# Editing a nanobody against a bacterial DUF6855 protein

The nanobody covers a largely helical patch on a bacterial DUF6855 domain-containing protein. Aromatic and leucine side chains lie there among charged ones, and both ends of the target chain are close by.

Target sequence: MIQKLYTPSKRKTFHFGFSLDDEFITITTEKGYEHQYLKRALEDLYLWLWEEKQGGWVFLGSTGEENTPQPETVEAWARAKENPIGGFYGITAGRKGRFSSYIPSILEFQGFAEIENKSQNIRMRALSA

Starting nanobody: QVQLVESGGGLVQAGGSLRLSCVVSGSTFSVFMSGWYRQAPGKQRELVAAIVGDRVLKYVDSVKGRFTISKDNAKKTVYLQMNSLKPEDTADYFCNLILQRYGRTDVWGQGTQVTVSS

Modelled complex:
């Protein structure tokens, strides 16, 4: 039903679960804030990392929805008009950003991606399925 | 539990066609990846084709242009259309699902044999 994970930085934890209709990922932070992201983000992010980035390393670039993420990061992709849904995967008003604080950890937990946290610039890559 | 049942294998002459089906039964959560693998005698199992979400992820080079993977979510079935079959396609063909049940769970069928005679 729910699972506890560390953020990619390892500084915080969160819980995640899937909605009953299997359309959303629900994130609950340590402080009790909820974020929701489209569940399809897991497939779409994996496909982008594997096909467009050819399994190469991509920086996460996590930031709030009010800030412009660095180009070529997971955060930038997760809100780009060119992504598969044409915008933010996050759907909670005021909390649509920070996709790359949570979704990468879920993919890593599931064995589809690897996160490297050796510096202040955290990055990830897709693993072969 | 989730079970996969493959069908559609058999003996076919070179140049012929077969369509493999993999019917998914039981309770399922999200399916992340669907795939067909094959294993010839004395060889390691190799990925033939895969779908992630609704997108074809890849085909092994030796089958590109000849095989097509597809799925029908309503029928809970994954297909492999195999055209222009060659003797080197002879193998046991296995359906695989990768499920997202918090972690990763791989489910395999028991296989269906394809034999291509020259």
């Amino acid at each position: 039903m729910i699972q506890k994970l560390y953020t990619p930085s390892k500084r915080k934890t969160f819980h995640f679960g899937f909605s009953l209709d299997d359309e959303f990922i629900t994130i609950t932070t340590e402080k009790g804030y909820e974020h929701q992201y489209l569940k399809r983000a897991l497939e779409d992010l994996y496909l982008w990392l594997w096909e467009e980035k050819q399994g190469g390393w991509v920086f996460l670039g996590s930031t709030g929805e009010e800030n412009t993420p660095q180009p070529e990061t997971v955060e930038a992709w997760a809100r780009a008009k060119e992504n598969p849904i044409g915008g933010f995967y996050g759907i909670t008003a005021g909390r649509k950003g920070r996709f790359s604080s949570y979704i990468p950890s879920i993919l890593e937990f599931q064995g589809f991606a690897e996160i490297e946290n050796k510096s202040q610039n955290i990055r990830m890559r897709a693993l072969s399925a | 539990q989730v079970q996969l049942v493959e069908s559609g294998g058999g003996l076919v002459q070179a140049g012929g066609s077969l369509r493999l089906s993999c019917v998914v039964s039981g309770s399922t959560f999200s399916v992340f990846m669907s795939g067909w693998y094959r294993q010839a005698p004395g060889k390691q199992r190799e990925l033939v084709a895969a779908i992630v979400g609704d997108r074809v992820l890849k085909y092994v080079d030796s089958v590109k242009g000849r095989f097509t993977i597809s799925k029908d979510n309503a029928k809970k079935t994954v297909y492999l259309q195999m055209n222009s079959l060659k003797p080197e396609d002879t193998a046991d063909y296995f359906c695989n699902l990768i499920l997202q049940r918090y972690g990763r769970t791989d489910v395999w069928g028991q296989g269906t044999q394809v034999t291509v005679s020259s």

All structures and binding outcomes here are computed predictions, and none comes from an experiment. Numbering runs sequentially along each chain, without an antibody scheme. Each candidate edits the nanobody's current lead, and its edits carry forward only if it ranks better.

## V52L, V56F and R104P

Problem: In CDR2, V52 rests against target E43, Y46 and L47, while V56 grazes target E51. In CDR3, R104 meets target Q110 and F112. What happens when all three change?

Solution: The candidate ranks far worse, with no reliable binding pose. Crowding in CDR2 or a proline-constrained CDR3 could be responsible.

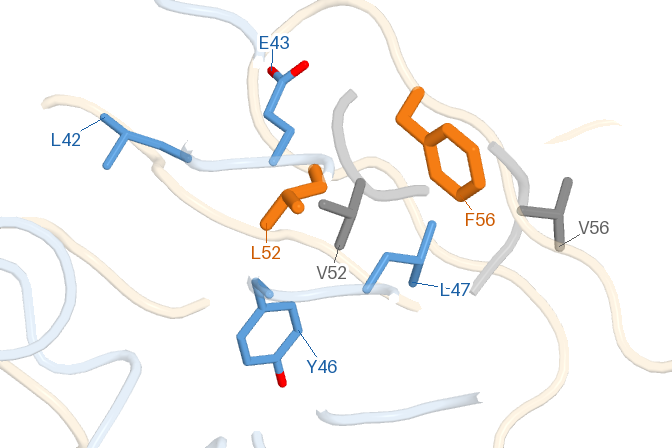
V52L and V56F near target E43, Y46 and L47, with old side chains gray, new ones orange and target residues blue. These views use one predicted model apiece and draw its polar contacts as dashes; a bond that most other predictions lack is treated as absent in the text.

## V52W, K58L and R104H

Problem: V52 touches target E43, Y46 and L47, K58 skims target S128, and R104 contacts target Q110 and F112. How do tryptophan, leucine and histidine compare?

Solution: Predicted binding is far weaker, and the nanobody's placement is uncertain. Tryptophan may be too bulky against the helix, though its effect is not isolated.

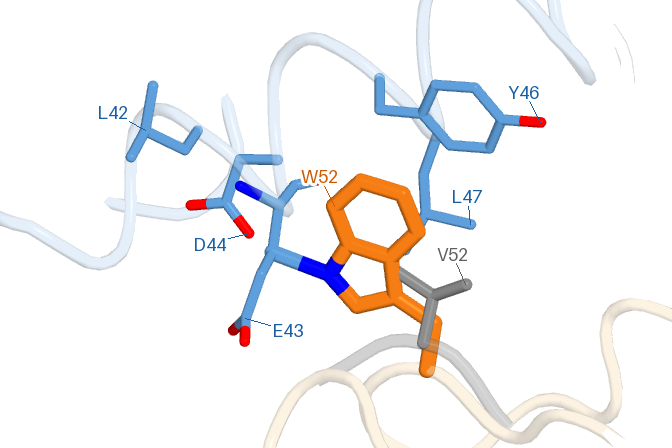
V52W beside target E43, Y46 and L47.

## F32I

Problem: F32 in CDR1 nestles among target L42, E43, Y46 and F112. Can a branched hydrophobic side chain replace its ring?

Solution: By the model, this candidate is much less likely to bind. No dependable pose emerges, perhaps because isoleucine cannot match the ring's broad contact with the target's aromatics.

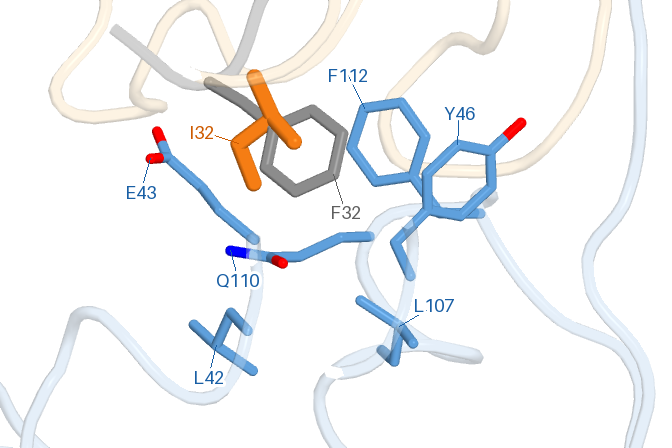
F32I among target L42, E43, Y46 and F112.

## V52H

Problem: V52 lies against the helix bearing target E43, Y46 and L47. What does histidine do here?

Solution: It ranks far worse and leaves the pose unresolved. A larger, polar ring probably fits poorly where valine makes compact, nonpolar contact.

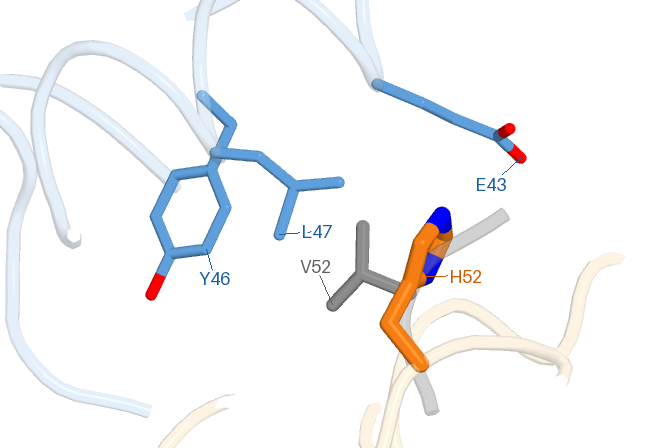
V52H beside target E43, Y46 and L47.

## R104H

Problem: R104 leans on target Q110 and F112. What follows when histidine here is the only edit?

Solution: The nanobody is predicted to bind far more weakly, with no trustworthy pose. Histidine may lack the reach or charge that arginine supplies.

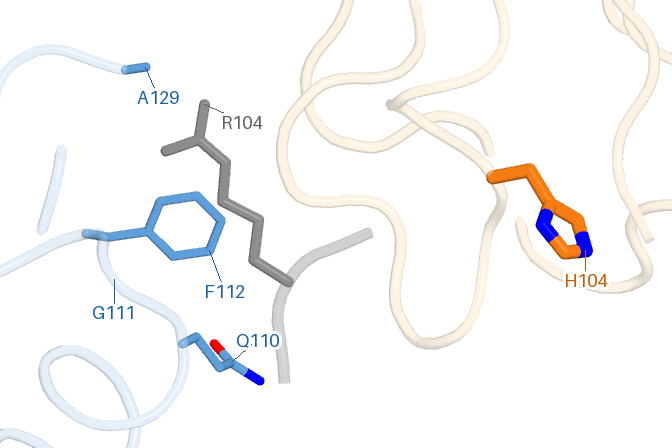
R104H overlaid on the earlier pose, near target Q110 and F112.

## F32Y, V52H and Y102F

Problem: F32 and V52 both touch target E43 and Y46. Y102 in CDR3 contacts target M1 and F16, hydrogen-bonding to the M1 backbone and, through its own backbone, to target Q110. How does this trio of edits fare?

Solution: It ranks far worse, and its contacts cannot be assigned. V52H is damaging alone, so the result says little about adding or removing either hydroxyl.

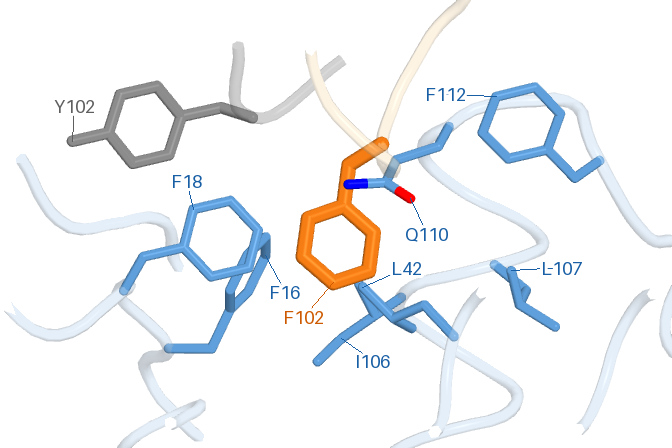
Y102F overlaid on the earlier pose, near target F16, F18 and Q110.

## F32H

Problem: Histidine offers a smaller ring where F32 meets target L42, E43, Y46 and F112. Does it suit the site?

Solution: Predicted binding is much weaker, without a settled pose. Taken with F32I, this suggests that the site needs both ring shape and hydrophobicity.

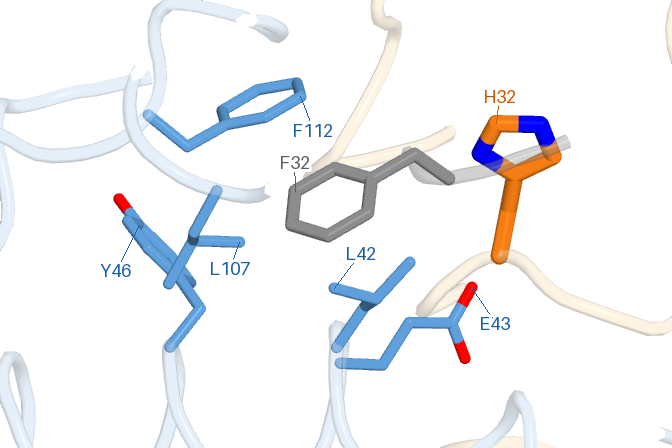
F32H among target L42, Y46 and F112.

## L57D

Problem: L57 in CDR2 sits against target Y46 and W50. What is the effect of aspartate?

Solution: The model finds binding far less likely and cannot place the nanobody reliably. Burying a negative charge against aromatic rings is probably costly.

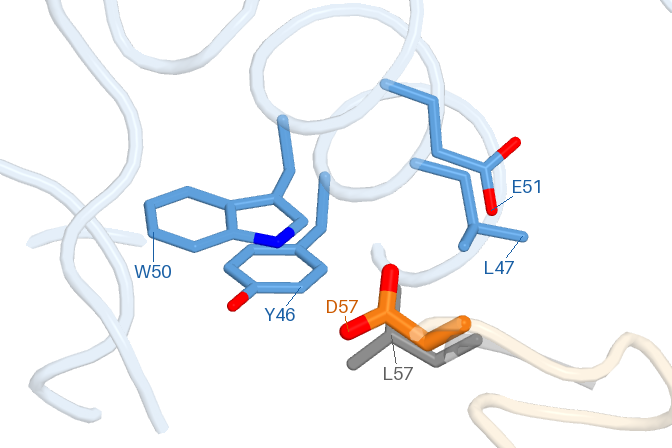
L57D beside target Y46 and W50.

## I98L

Problem: I98 in CDR3 presses on target F112. Does moving its side-chain branch matter?

Solution: The candidate ranks worse, so the starting design remains the current lead. L98 still touches target F112, but the hydrogen bond from the binder's Y102 backbone to target Q110 disappears. The new shape may nudge the loop.

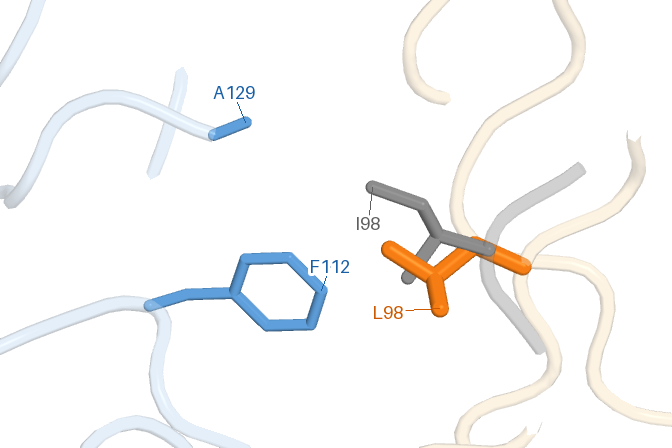
I98L near target F112 and A129.

## L57Y

Problem: What happens when tyrosine takes the place of L57 against target Y46 and W50?

Solution: Predicted binding is stronger, and L57Y joins the current lead. Y57 keeps both contacts, reaches target L47 and A129, and hydrogen-bonds to Y46 and the A129 backbone. Its ring and hydroxyl seem to outweigh the loss of binder M33's contact with target A129.

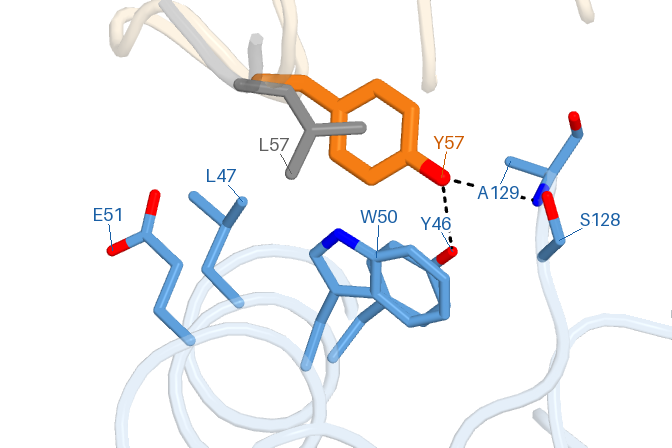
L57Y among target Y46, L47, W50 and A129.

## R104K

Problem: In the current lead, R104 rests on target F112. Can lysine, also positive, serve here?

Solution: It ranks far worse. K104 still touches target F112, the backbone hydrogen bond to target Q110 shifts from binder Y102 to R101, and Y102 gains contact with target F18. These changes do not readily explain so large a drop, but charge alone appears insufficient.

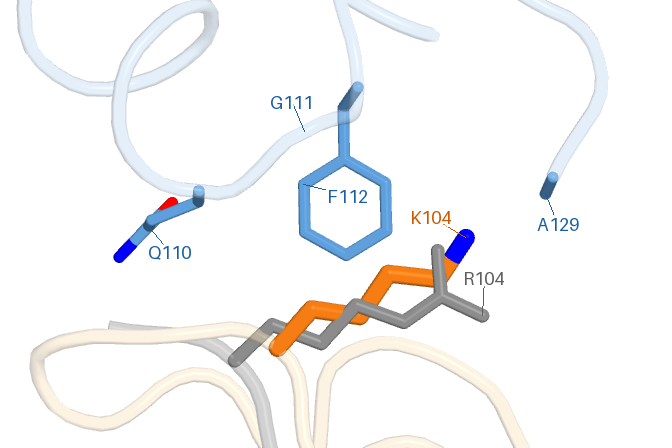
R104K near target Q110 and F112.

## S30T, V56I and Y102H

Problem: S30 in CDR1 hydrogen-bonds to target D22, and V56 brushes target E51. Y102 touches target M1, Q3, F16 and G17, with hydrogen bonds to M1 and Q110. What do these replacements bring?

Solution: The candidate is predicted to bind more weakly. T30 trades the D22 bonds for contact with target K39, while I56 stays marginal. H102 keeps target M1, F16 and Q110 as partners but loses Q3, G17 and the M1 hydrogen bond. Losses in either loop could matter.

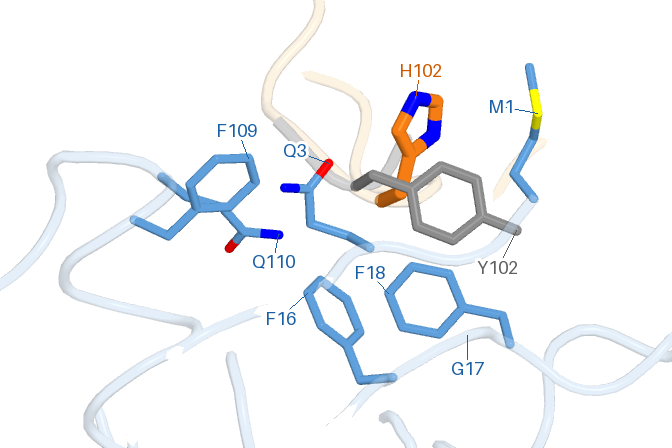
Y102H near target M1, Q3, F16 and Q110.

## S30D, Y57K and G103L

Problem: S30 bonds to target D22, Y57 lies among target Y46, L47, W50 and A129, and G103 just reaches target F109 and Q110. How do two charges and a leucine perform?

Solution: Modelled binding is far weaker, with the pose in doubt. Repulsion from target D22, loss of the tyrosine ring and reduced CDR3 flexibility are all plausible causes.

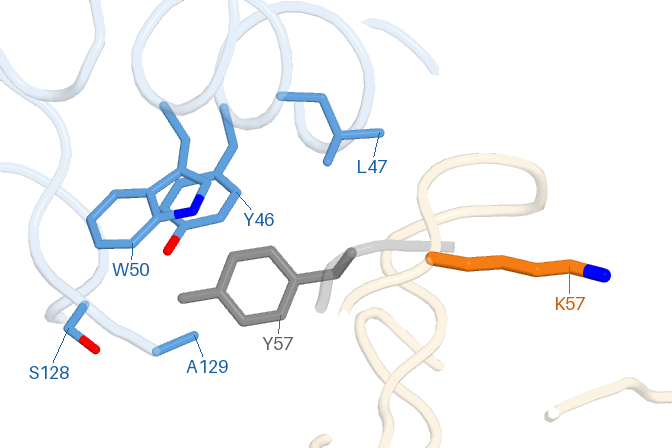
Y57K overlaid on the earlier pose, near target Y46, W50 and A129.

## R104M

Problem: Methionine is long and uncharged. How does it compare with R104 against target F112?

Solution: It ranks far worse and yields no convincing pose. Since histidine and lysine also fall short, arginine's flat, charged guanidinium group may be what suits this aromatic neighbor.

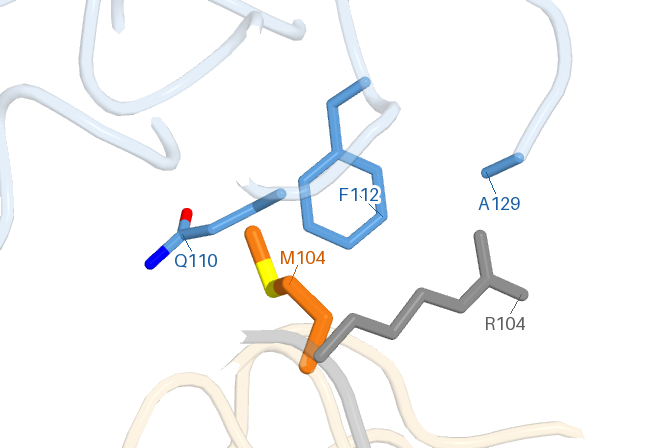
R104M overlaid on the earlier pose, near target Q110 and F112.

## F32W, Y102M and R104H

Problem: F32 contacts target E43, Y46 and F112, Y102 lies by target M1, Q3 and F16, and R104 meets target F112. What comes of replacing them together?

Solution: Binding is much less likely, by the model, and no clear pose forms. R104H hurt the starting design by itself and may suffice to explain this.

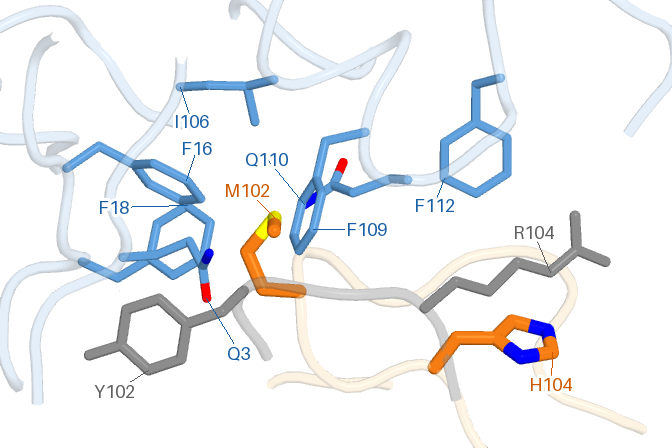
Y102M and R104H overlaid on the earlier pose, near target F16, Q110 and F112.

## S30E, F32Y and R104P

Problem: S30 bonds to target D22, F32 touches target E43, Y46 and F112, and R104 shares F112. Where does this combination rank?

Solution: It ranks far worse than the current lead, with uncertain placement. Glutamate may repel target D22, the hydroxyl may crowd its site, and proline removes the arginine, but their effects cannot be separated.

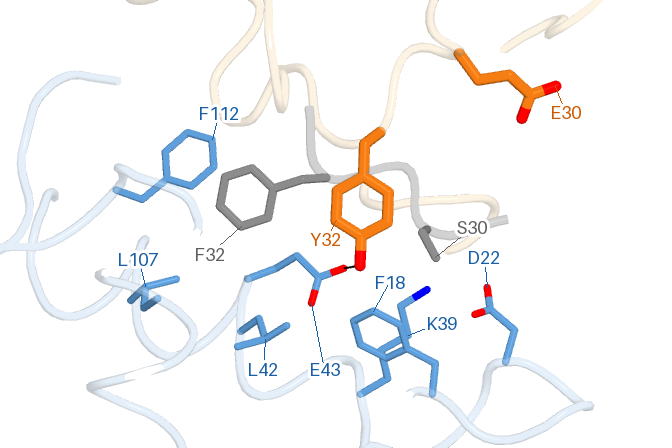
F32Y and S30E near target D22, K39, E43 and F112.

## F29M, V52I and I98V

Problem: F29 in CDR1 touches target D22, V52 meets target E43, Y46 and L47, and I98 contacts target F112. What do three hydrophobic swaps do?

Solution: The candidate is predicted to bind more tightly, and all three edits are kept. M29 adds contact with target L20, I52 and V98 retain their partners, and binder M33 regains target A129. A closer fit is plausible, though no single edit can take the credit.

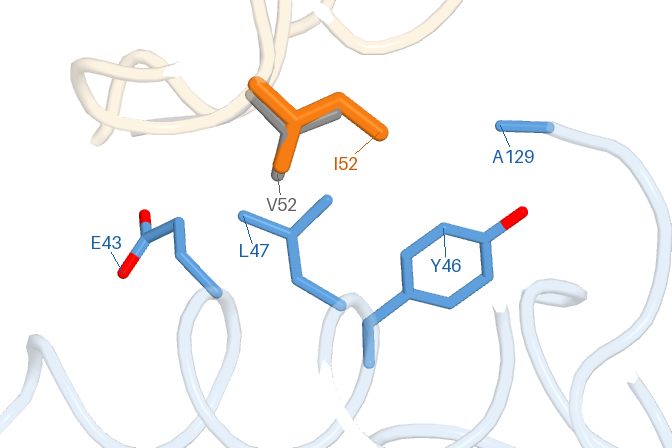
V52I beside target E43, Y46 and L47.

## What this target wants from a binder

The best design carries F29M, V52I, L57Y and I98V. It ranks far better than the start, and its interface is predicted with confidence.

Final sequence: QVQLVESGGGLVQAGGSLRLSCVVSGSTMSVFMSGWYRQAPGKQRELVAAIIGDRVYKYVDSVKGRFTISKDNAKKTVYLQMNSLKPEDTADYFCNLVLQRYGRTDVWGQGTQVTVSS

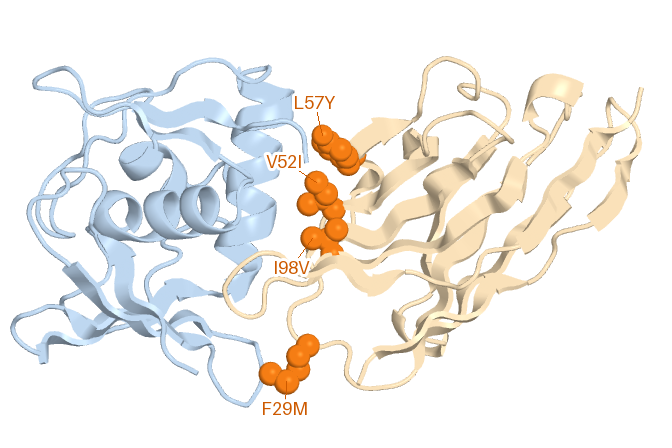
The final complex, with the target pale blue, the binder pale orange and side chains that differ from the start as orange spheres.

The predictions favor closely fitted hydrophobic contact around target Y46, L47, W50 and F112. On the binder, the clearest preferences are phenylalanine at 32, arginine at 104 and tyrosine at 57, where a ring can both pack and hydrogen-bond. Valine or isoleucine suits 52 and 98. Serine at 30, bonding to target D22, and methionine at 29, reaching target L20, have support only from combined edits. Binder Q100 hydrogen-bonds to target Q110 and binder R55 forms a salt bridge with target E51, though neither is tested by an edit.

The predictions disfavor histidine at 32 or 52, isoleucine at 32, aspartate at 57, leucine at 98 and every tested replacement of R104, even the similarly charged lysine.